# Side-chain changes in an antibody Fv against a bacterial HigB-family toxin

The antibody covers a mixed face of its target, a bacterial type II toxin-antitoxin system HigB family toxin. Strands form the middle of this surface, with helix and loop residues around them and the end of the chain at one edge. Aromatic and aliphatic side chains sit among many lysines and arginines, with a few acidic residues between them. Toxins of this family typically stop bacterial growth by cutting messenger RNA.

The binder is an Fv, a paired VH and VL. Every structure here is modelled, and each effect is called from a structure prediction model's interface score, with no laboratory measurement behind it. Whether any of these designs binds is unknown.

Target sequence: MRIFFMRIVSRKAVREATAEHPEWGASLNAWYKIAKNADWKNFADVRNSWKNSDVVGRFVVFDISHNRCRLIATIKYKWRMVYIRRVLSHAEYDEEEWQKS

Starting Fv, heavy then light chain: VH: QVQLVQSGGEVKKPGASVKVSCKASGYAVEDLEISWVRQAPGQGLEWMGWINPEQGYPKYAQKVQGRVSMTIDTHTSTANMELRSLRSDDTAVYYCAKGAILIEKVPTNYGMDVWGQGTTVTVSS VL: DVVMTQSPLSLPVTLGQPASISCRSSQSLLGSIRPNYLSWFQQRPGQSPRRLIYKISNRDSGVPDRFSGSGSGTDFTLKISRVEAEDVGVYYCMQRHDLTYTFGGGTKVEIK

In silico complex, binder last:
Amino acid sequence: MRIFFMRIVSRKAVREATAEHPEWGASLNAWYKIAKNADWKNFADVRNSWKNSDVVGRFVVFDISHNRCRLIATIKYKWRMVYIRRVLSHAEYDEEEWQKS
Amino acid sequence: QVQLVQSGGEVKKPGASVKVSCKASGYAVEDLEISWVRQAPGQGLEWMGWINPEQGYPKYAQKVQGRVSMTIDTHTSTANMELRSLRSDDTAVYYCAKGAILIEKVPTNYGMDVWGQGTTVTVSS
Amino acid sequence: DVVMTQSPLSLPVTLGQPASISCRSSQSLLGSIRPNYLSWFQQRPGQSPRRLIYKISNRDSGVPDRFSGSGSGTDFTLKISRVEAEDVGVYYCMQRHDLTYTFGGGTKVEIK
């Protein structure tokens, strides 16, 4: 039996967001621990690991720290890769500029 | 620009199955988020479910959960919706509608901006 | 489950007069991942639905500027500033909730 874990690209994004917003740090690290130990085969698995998540086109968006922080990722399920694209405040996320980059 | 062209109308008996096809042009079907919506005669629009190939699973409306399958065929650039165990109240026009274009940097979609022409399914004894 | 309630169900309007259609959601999108996921659709007689408004207030390409959308939370409005003959049809709001889409029951606009 083989177990495949997700590879998160990258912890730097979590670290930088935590430095700028220390109040998000515990929740971001909890997310990171869950994600790196997960075997996500599709979005249903993502929802089972982190209930407050959603799909926006090609992106998966995670609600972190009780709606204060949004982590935006692309997930390549075949390759077990999670690419962190942005970590935003709720206000920044609602402005939707992140979809343009 | 995306166009969605659906298969022709069908008449079915209760208990049978129906498969409605939706051929995508402009983009390959695997690069599109596709929703299915039906409309019974004289009634409003009812969402049935969607498929997002990037996310690896379809999501179905609770009312049809267990009877519906939504798939794509990349060789024919076609989305398919199959509804099983048909009942007379499944008589409706069935639409496919696109969501996001999954390979574009800026998704412009907030739901169903391009619609197919509709496929009439009549279930009668 | 979320319910989208439209009012009125039927709206007879004189040509050139304004029309206003209300849509109320049983749940607020405030605080959700996509709080502005509210769209308006027009279905002319015998035609497929056509999206008019997305993101509460943004008109799709080719939609006349007499159509405008507004609202927040649970209450949303579509306005037609001056109704024209081609505006006859049924109008639907739609909102996404937790991976699902829900349409309102529709508002039939007709010329009296």
């Amino acid at each position: 039996m083989r177990i495949f874990f997700m590879r998160i690209v990258s912890r730097k994004a979590v670290r930088e967001a935590t430095a700028e917003h220390p109040e998000w740090g515990a929740s971001l690290n909890a997310w990171y621990k869950i994600a790196k130990n997960a075997d996500w085969k599709n979005f249903a698995d993502v929802r089972n690991s982190w209930k407050n998540s959603d799909v926006v086109g090609r992106f998966v968006v995670f609600d972190i720290s009780h709606n204060r922080c949004r982590l935006i990722a692309t997930i390549k399920y075949k390759w077990r890769m999670v690419y962190i694209r942005r970590v935003l405040s709720h206000a920044e996320y609602d402005e939707e500029e992140w979809q343009k980059s | 620009q995306v166009q969605l062209v659906q298969s022709g109308g069908e008449v079915k008996k209760p208990g049978a199955s129906v498969k409605v096809s939706c051929k995508a042009s402009g983009y390959a079907v695997e690069d599109l988020e596709i929703s299915w919506v039906r409309q019974a005669p004289g009634q409003g629009l009812e969402w049935m479910g969607w498929i997002n190939p990037e996310q690896g699973y379809p999501k179905y409306a609770q009312k049809v959960q267990g009877r519906v399958s939504m798939t794509i065929d990349t060789h024919t650039s076609t989305a398919n919706m199959e509804l099983r165990s048909l009942r007379s109240d499944d008589t409706a026009v069935y639409y496919c509608a696109k969501g996001a274009i999954l390979i574009e940097k800026v998704p412009t979609n907030y739901g169903m901006d391009v619609w197919g022409q509709g496929t009439t399914v009549t279930v009668s004894s | 489950d979320v319910v989208m309630t439209q009012s009125p169900l039927s709206l007879p309007v004189t040509l050139g007069q304004p029309a206003s259609i209300s849509c109320r959601s049983s749940q607020s999108l405030l605080g959700s991942i996509r709080p502005n996921y509210l769209s308006w659709f027009q279905q002319r007689p015998g035609q497929s639905p056509r999206r008019l408004i997305y993101k509460i207030s943004n008109r799709d390409s080719g939609v006349p500027d007499r159509f405008s959308g507004s609202g927040s939370g649970t209450d949303f409005t579509l306005k037609i500033s001056r109704v024209e003959a081609e505006d006859v049809g049924v109008y639907y709001c739609m909102q996404r909730h937790d991976l699902t889409y829900t349409f309102g029951g529709g508002t039939k606009v007709e010329i009296k």

Binder residues carry the prefix H: or L: and are numbered sequentially along each chain; residues without a prefix belong to the target. In the starting model, CDR-H2 lies over F43, V55, R58 and K76, and CDR-H3 runs past G57 and F59 towards K100. The light chain reaches S53, D54, V61 and R47. Each round below alters the parent, the best design so far.

## Round 1: H:N52W + L:S32Y

This round joins H:N52W in CDR-H2 with L:S32Y in CDR-L1. Predicted affinity decreases sharply, and the parent stays. In the parent, the side chain of H:N52 hydrogen-bonds to the backbone of G57, while the backbone of L:S32 bonds to R70. With both changes in place, the model no longer settles on a trustworthy arrangement, so no new contacts can be read. Tryptophan is far larger than asparagine and probably cannot replace its polar contact, but the share of L:S32Y is unknown.

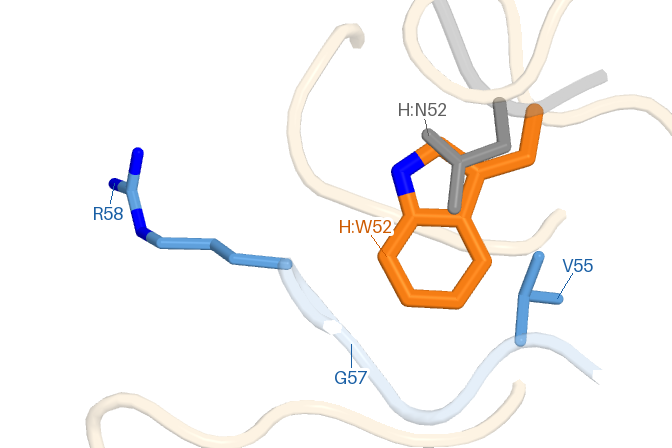
H:N52W in close-up, with the target's V55, G57 and R58. Only one of the repeated predictions is pictured each time, with dashes for its possible hydrogen bonds; the text counts only contacts that most of the models share.

## Round 2: H:E54N + H:Y57N

Two CDR-H2 residues change together, H:E54N and H:Y57N. Predicted affinity is essentially unchanged, and the parent is kept. H:E54 starts out lying against R58 and forming a salt bridge with K76; the neutral H:N54 keeps the first contact and loses the second. H:Y57 rests on N42, F43 and A44, whereas the smaller H:N57 only grazes N42. Contacts are clearly lost, and the model does not show why this costs nothing.

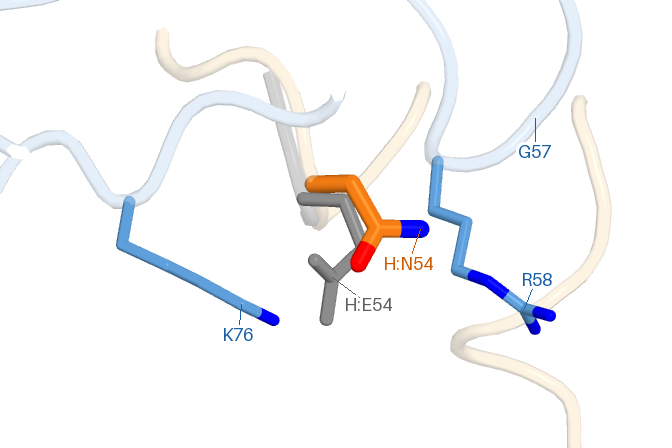
H:E54N in close-up, with the target's G57, R58 and K76.

## Round 3: H:E54M + L:R96F

Here H:E54M in CDR-H2 is paired with L:R96F in CDR-L3. Predicted affinity increases, and both changes enter the parent. H:M54 still covers R58 but, being uncharged, gives up the salt bridge with K76. L:R96 had held D54 through a salt bridge and the backbone of V55 through a hydrogen bond; L:F96 merely brushes D54. Nearby, H:K105 now lies against R58, and H:P107 shifts from F59 to K100. More specific contacts disappear than appear, so the contacts do not explain the gain, nor do they say which change brings it.

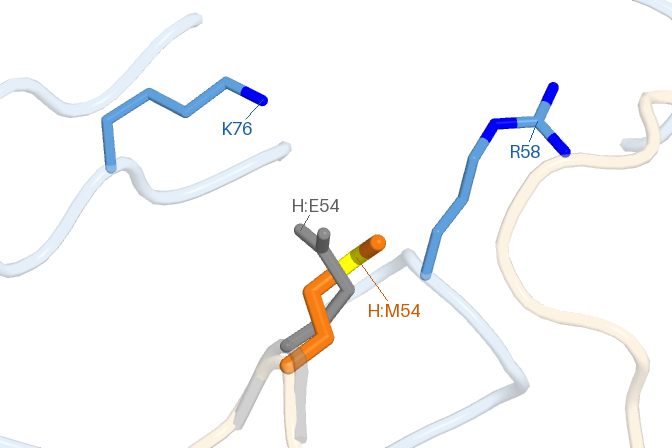
H:E54M in close-up, with the target's R58 and K76.

## Round 4: H:Y57H + L:I33D

H:Y57H in CDR-H2 is combined with L:I33D in CDR-L1. The result is a large decrease in predicted affinity, and neither change is carried forward. H:Y57 covers F43 and A44 in the parent. L:I33 fills a spot beside S53, D54 and V61, and its backbone bonds to Y93. Neither new residue has a dependable modelled position. A likely factor is that L:D33 puts a negative charge where a nonpolar side chain sat, close to the target's own D54. H:Y57H may add to the loss.

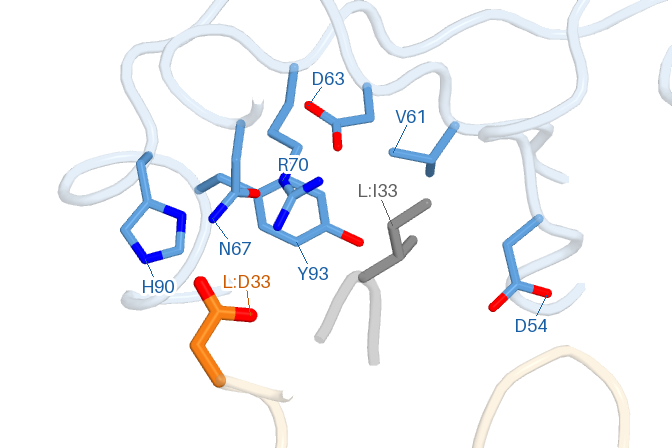
L:I33D laid onto the earlier design's pose, with the target's D54, V61, D63, N67, R70, H90 and Y93.

## Round 5: H:V106I + L:D98I

This round changes both third loops, with H:V106I in CDR-H3 and L:D98I in CDR-L3. Predicted affinity falls steeply, so the parent remains. H:I106 actually touches more than H:V106 did, moving from a glancing contact with Q99 to a firm one with K100. L:D98 loses its salt bridge with R47, and L:I98 hardly meets that arginine. The missing charge pair is the more plausible cause, though H:W50 and H:P107 also lose contacts with V55 and K100.

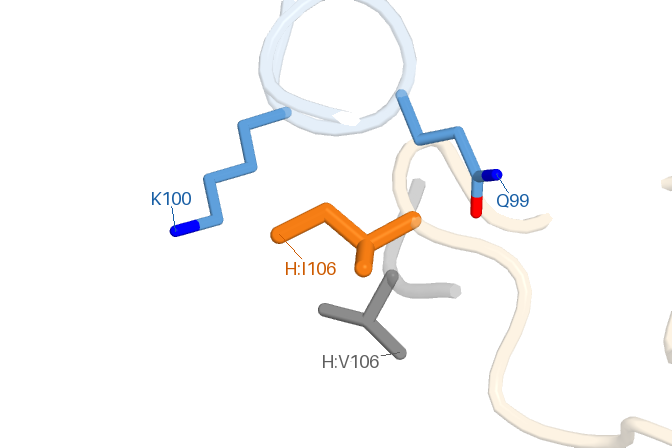
H:V106I in close-up, with the target's Q99 and K100.

## Round 6: H:L102Y + L:S32W

H:L102Y in CDR-H3 is tried with L:S32W in CDR-L1. Predicted affinity decreases, and the parent stands. H:L102 sits against G57; H:Y102 lies on F59 instead. Around it, H:E104 loses its backbone hydrogen bond to R58, H:K105 leaves R58 and H:P107 leaves K100. L:W32, despite its size, makes only light contact with N52, N67 and R70. The bulkier tyrosine may disturb the rest of CDR-H3, but the two changes are not separated.

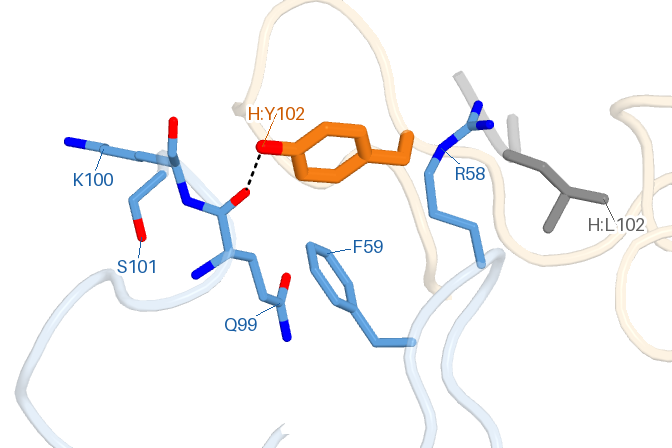
H:L102Y, with the old binder laid onto the new pose and the target's R58, F59, Q99, K100 and S101.

## Round 7: H:G56I + H:P107V

Two heavy-chain changes come together, H:G56I in CDR-H2 and H:P107V in CDR-H3. Predicted affinity increases, and both join the parent. H:G56 had little more than a passing contact with N42, while H:I56 rests on N42 and Y77. H:V107 lies against F59 and Q99 and forms a backbone-to-backbone hydrogen bond with Q99, where H:P107 had covered Q99 and K100. Isoleucine probably helps by supplying a nonpolar side chain where glycine has none. Both positions gain contacts, so the credit cannot be divided.

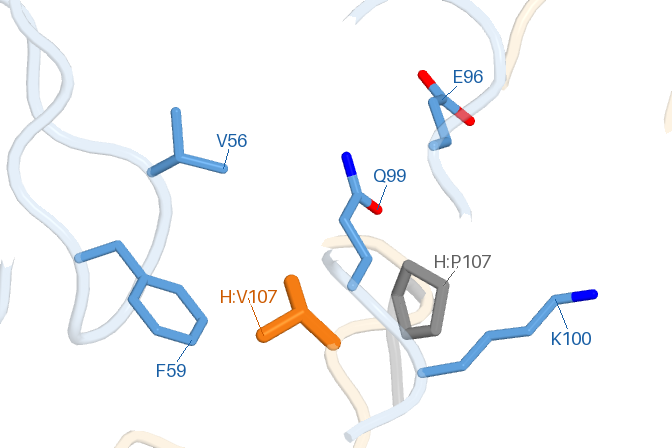
H:P107V in close-up, with the target's V56, F59, E96, Q99 and K100.

## Round 8: H:N52I + L:L99G

H:N52I in CDR-H2 is joined with L:L99G in CDR-L3. Predicted affinity drops a long way, and the parent is unchanged. H:I52 lies on V55 but cannot form the side-chain hydrogen bond that H:N52 makes to the backbone of G57. L:L99 covers F43, R47 and D54, and L:G99 keeps no lasting contact with the target. Glycine has no side chain to fill that space, which likely matters, as may the lost polar contact at H:52.

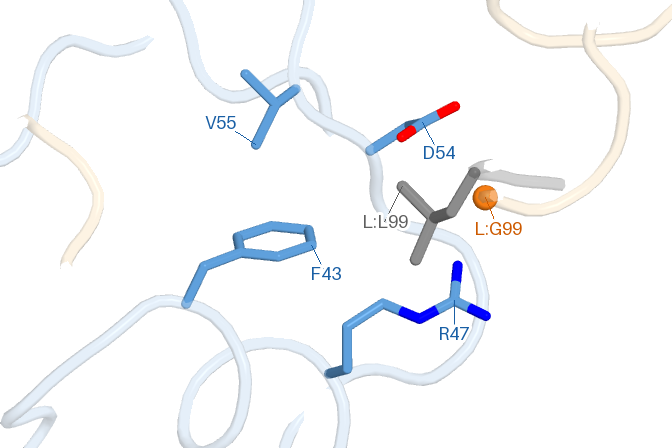
L:L99G in close-up, with the target's F43, R47, D54 and V55.

## Round 9: H:L102T + H:E104W + L:G31Q + L:I33Y

Four changes arrive at once: H:L102T and H:E104W in CDR-H3, and L:G31Q and L:I33Y in CDR-L1. Predicted affinity decreases greatly, and none is kept. In the parent, H:L102 touches G57 and the backbone of H:E104 bonds to R58. The backbone of L:G31 bonds to N67 and R70, and L:I33 occupies its place by S53, D54 and V61. The model gives no reliable placement for any of the replacements. With four sites altered, the contacts cannot show which one matters most.

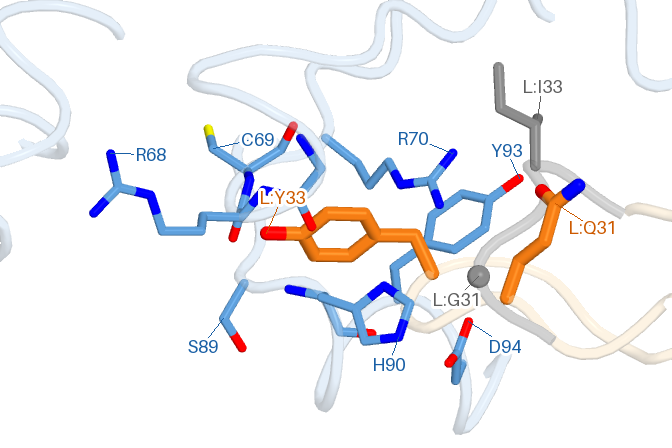
L:I33Y and L:G31Q laid onto the earlier design's pose, with the target's N67, R68, C69, R70, S89, H90, Y93 and D94.

## Round 10: H:Y57K + H:L102F + L:S32A + L:D98S

This set spans both chains: H:Y57K, H:L102F, L:S32A and L:D98S. A large decrease in predicted affinity follows, and the parent holds. The four original residues meet, in turn, F43 and A44, G57, R70 and R47. None of the new ones can be placed with assurance. Serine carries no charge, so L:S98 cannot pair with R47 as L:D98 does; that is one plausible contribution among four.

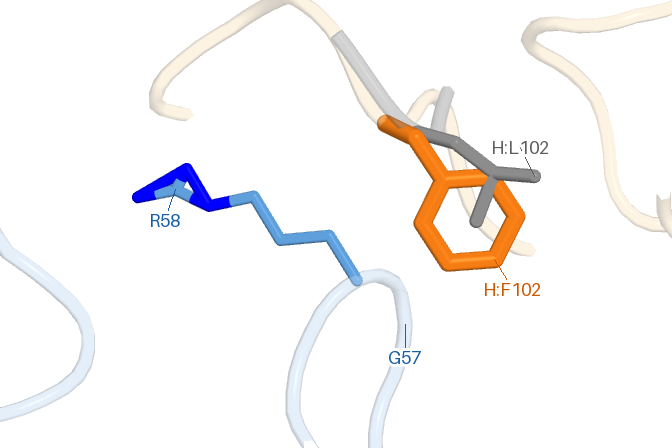
H:L102F laid onto the earlier design's pose, with the target's G57 and R58.

## Round 11: H:M54E + H:I56E + H:V106M + L:F96R

H:M54E, H:I56E, H:V106M and L:F96R are made together. Predicted affinity decreases, and the parent remains. Two salt bridges return, H:E54 with K76 and L:R96 with D54, and L:R96 also regains its hydrogen bond to the backbone of V55. Against that, H:E56 only skims K41, N42, Y77 and K78, where H:I56 had lain firmly on N42 and Y77. H:M106 has a weaker hold on K100 than H:V106. Losing the nonpolar contact at H:56 may outweigh the recovered charge pairs, although the round does not isolate it.

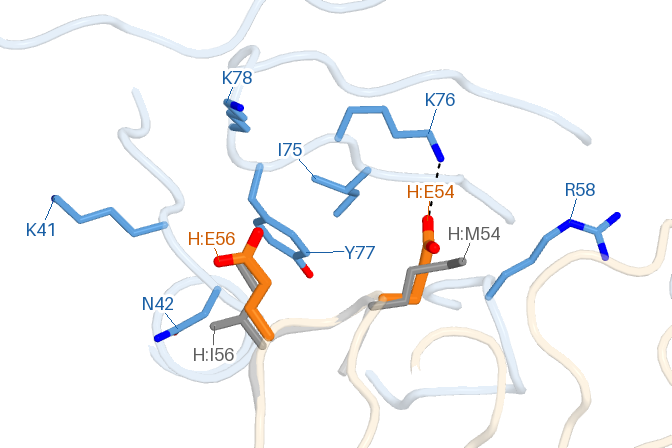
H:I56E and H:M54E in close-up, with the target's K41, N42, R58, I75, K76, Y77 and K78.

## Round 12: H:Q55L + L:R34W

H:Q55L in CDR-H2 is combined with L:R34W in CDR-L1. Predicted affinity decreases strongly, and the parent is retained. H:Q55 has several roles: its backbone pairs with that of F43, its side chain hydrogen-bonds to Y77 and to the backbone of R58, and it lies against V55 and Y77. L:R34 bonds to the backbone of V55 and covers V56. The altered pair has no credible modelled pose. Leucine and tryptophan cannot reproduce all the polar contacts of glutamine and arginine, a probable reason for the loss.

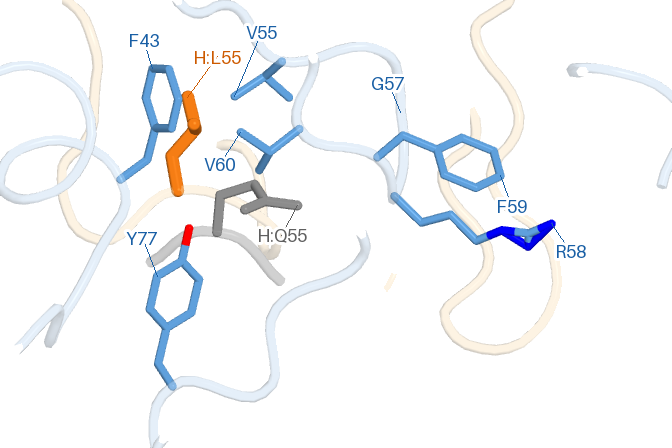
H:Q55L laid onto the earlier design's pose, with the target's F43, V55, G57, R58, F59, V60 and Y77.

## Round 13: H:M54E + L:P35R

H:M54E in CDR-H2 is paired with L:P35R in CDR-L1. Predicted affinity stays about level, and the parent is kept. H:E54 again reaches K76 with a salt bridge while still covering R58. L:P35 had scarcely met D94; L:R35 lies against it and forms a salt bridge, as opposite charges allow. Meanwhile H:Q55 loses its contact with Y77. That loss may offset the new charge pairs, but the contacts do not settle it.

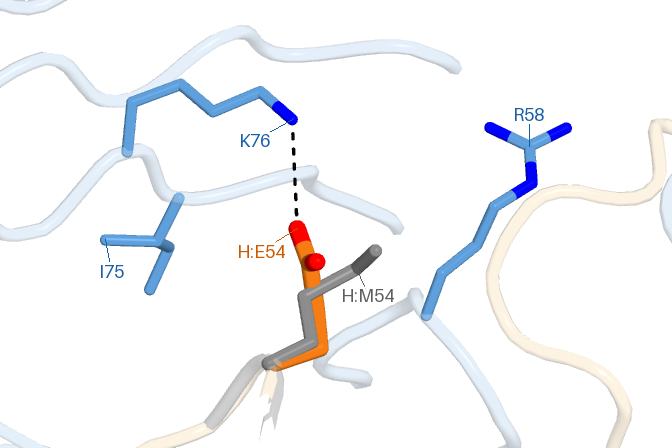
H:M54E in close-up, with the target's R58, I75 and K76.

## Round 14: L:I33T + L:L99E

Two light-chain residues change, L:I33T in CDR-L1 and L:L99E in CDR-L3. Predicted affinity decreases by a large margin, and neither is carried forward. The parent has L:I33 against S53, D54 and V61 and L:L99 against F43, R47 and D54. Neither replacement yields a pose that can be relied on. Both exchange a nonpolar side chain for a more polar one, which probably suits these spots poorly.

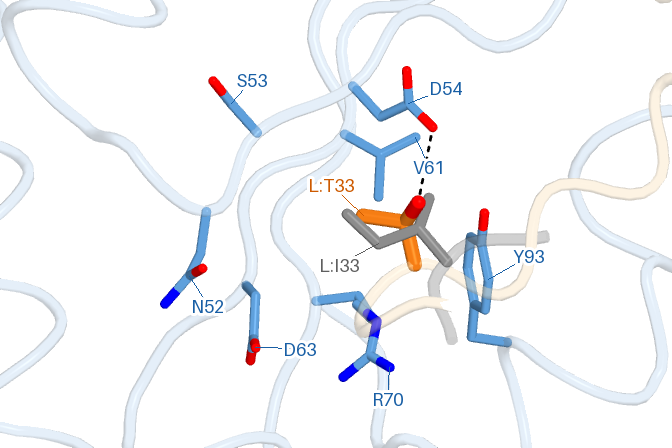
L:I33T in close-up, with the target's N52, S53, D54, V61, D63, R70 and Y93.

## Round 15: H:Y57F + L:P35R + L:F96R + L:H97F

The changes are H:Y57F in CDR-H2, L:P35R in CDR-L1, and L:F96R and L:H97F in CDR-L3. Predicted affinity increases, and all four enter the parent. H:F57 keeps the tyrosine's place on F43 and A44 without its hydroxyl. L:R35 forms a salt bridge with D94, and L:R96 forms one with D54. L:F97, like L:H97, has no lasting contact with the target, and H:L102 no longer rests on G57. The two added charge pairs may contribute, but the gain belongs to the set.

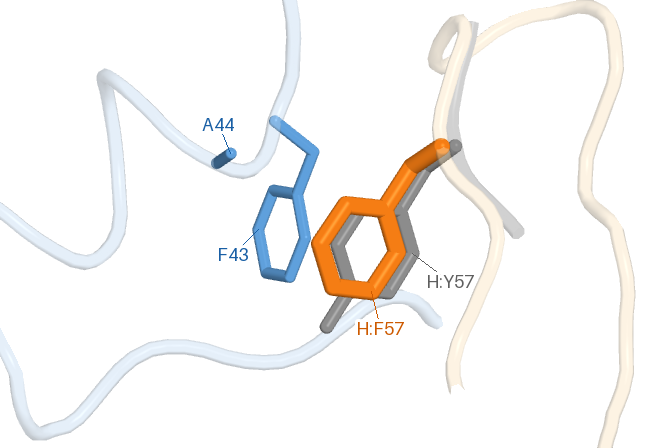
H:Y57F in close-up, with the target's F43 and A44.

## The final design

The parent after this round is the best design overall, and its predicted affinity is far higher than the starting Fv's. It differs by H:E54M, H:G56I, H:Y57F, H:P107V, L:P35R and L:H97F; L:96 is arginine again, as at the start.

Final Fv, heavy then light chain: VH: QVQLVQSGGEVKKPGASVKVSCKASGYAVEDLEISWVRQAPGQGLEWMGWINPMQIFPKYAQKVQGRVSMTIDTHTSTANMELRSLRSDDTAVYYCAKGAILIEKVVTNYGMDVWGQGTTVTVSS VL: DVVMTQSPLSLPVTLGQPASISCRSSQSLLGSIRRNYLSWFQQRPGQSPRRLIYKISNRDSGVPDRFSGSGSGTDFTLKISRVEAEDVGVYYCMQRFDLTYTFGGGTKVEIK

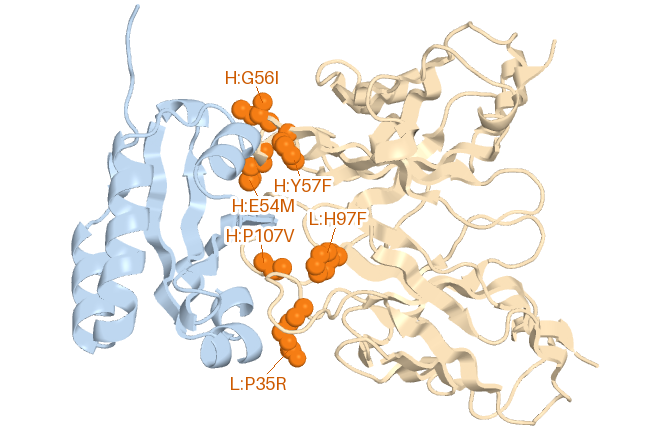
The whole final complex, with the target pale blue, the binder pale orange and the side chains that differ from the start as orange spheres.

## What this target wants from a binder

On the heavy chain, the predictions favor a polar residue at H:55 that can reach both backbone and Y77; leucine there coincides with a large loss. Asparagine at H:52 also looks worth keeping, since tryptophan and isoleucine both accompany steep declines. Next to them, a nonpolar side chain at H:56 suits N42 and Y77 better than glutamate appears to. At H:57, an aromatic ring over F43 and A44 is a sound choice, although asparagine was tolerated once and histidine fared badly in company. A salt bridge from H:54 to K76 seems dispensable: methionine is in the final design, and restoring glutamate never coincides with a gain.

In CDR-H3, valine at H:106 and H:107 fits the stretch from F59 to K100. Leucine at H:102 is best left alone, even though its contact with G57 is absent from the final model.

On the light chain, the predictions favor isoleucine at L:33 and leucine at L:99, nonpolar residues whose every replacement comes with a large decrease. Aspartate at L:98 answers R47, and uncharged substitutes do poorly. Arginine at L:35 can pair with D94, while L:96 remains open, because both phenylalanine and arginine appear in rounds that gain.

What to avoid, then, is charge or lost bulk in the nonpolar spots, and loss of the polar and charged contacts at H:55 and L:98. Most of these changes were made in company, so each lesson is a computed tendency rather than an isolated effect.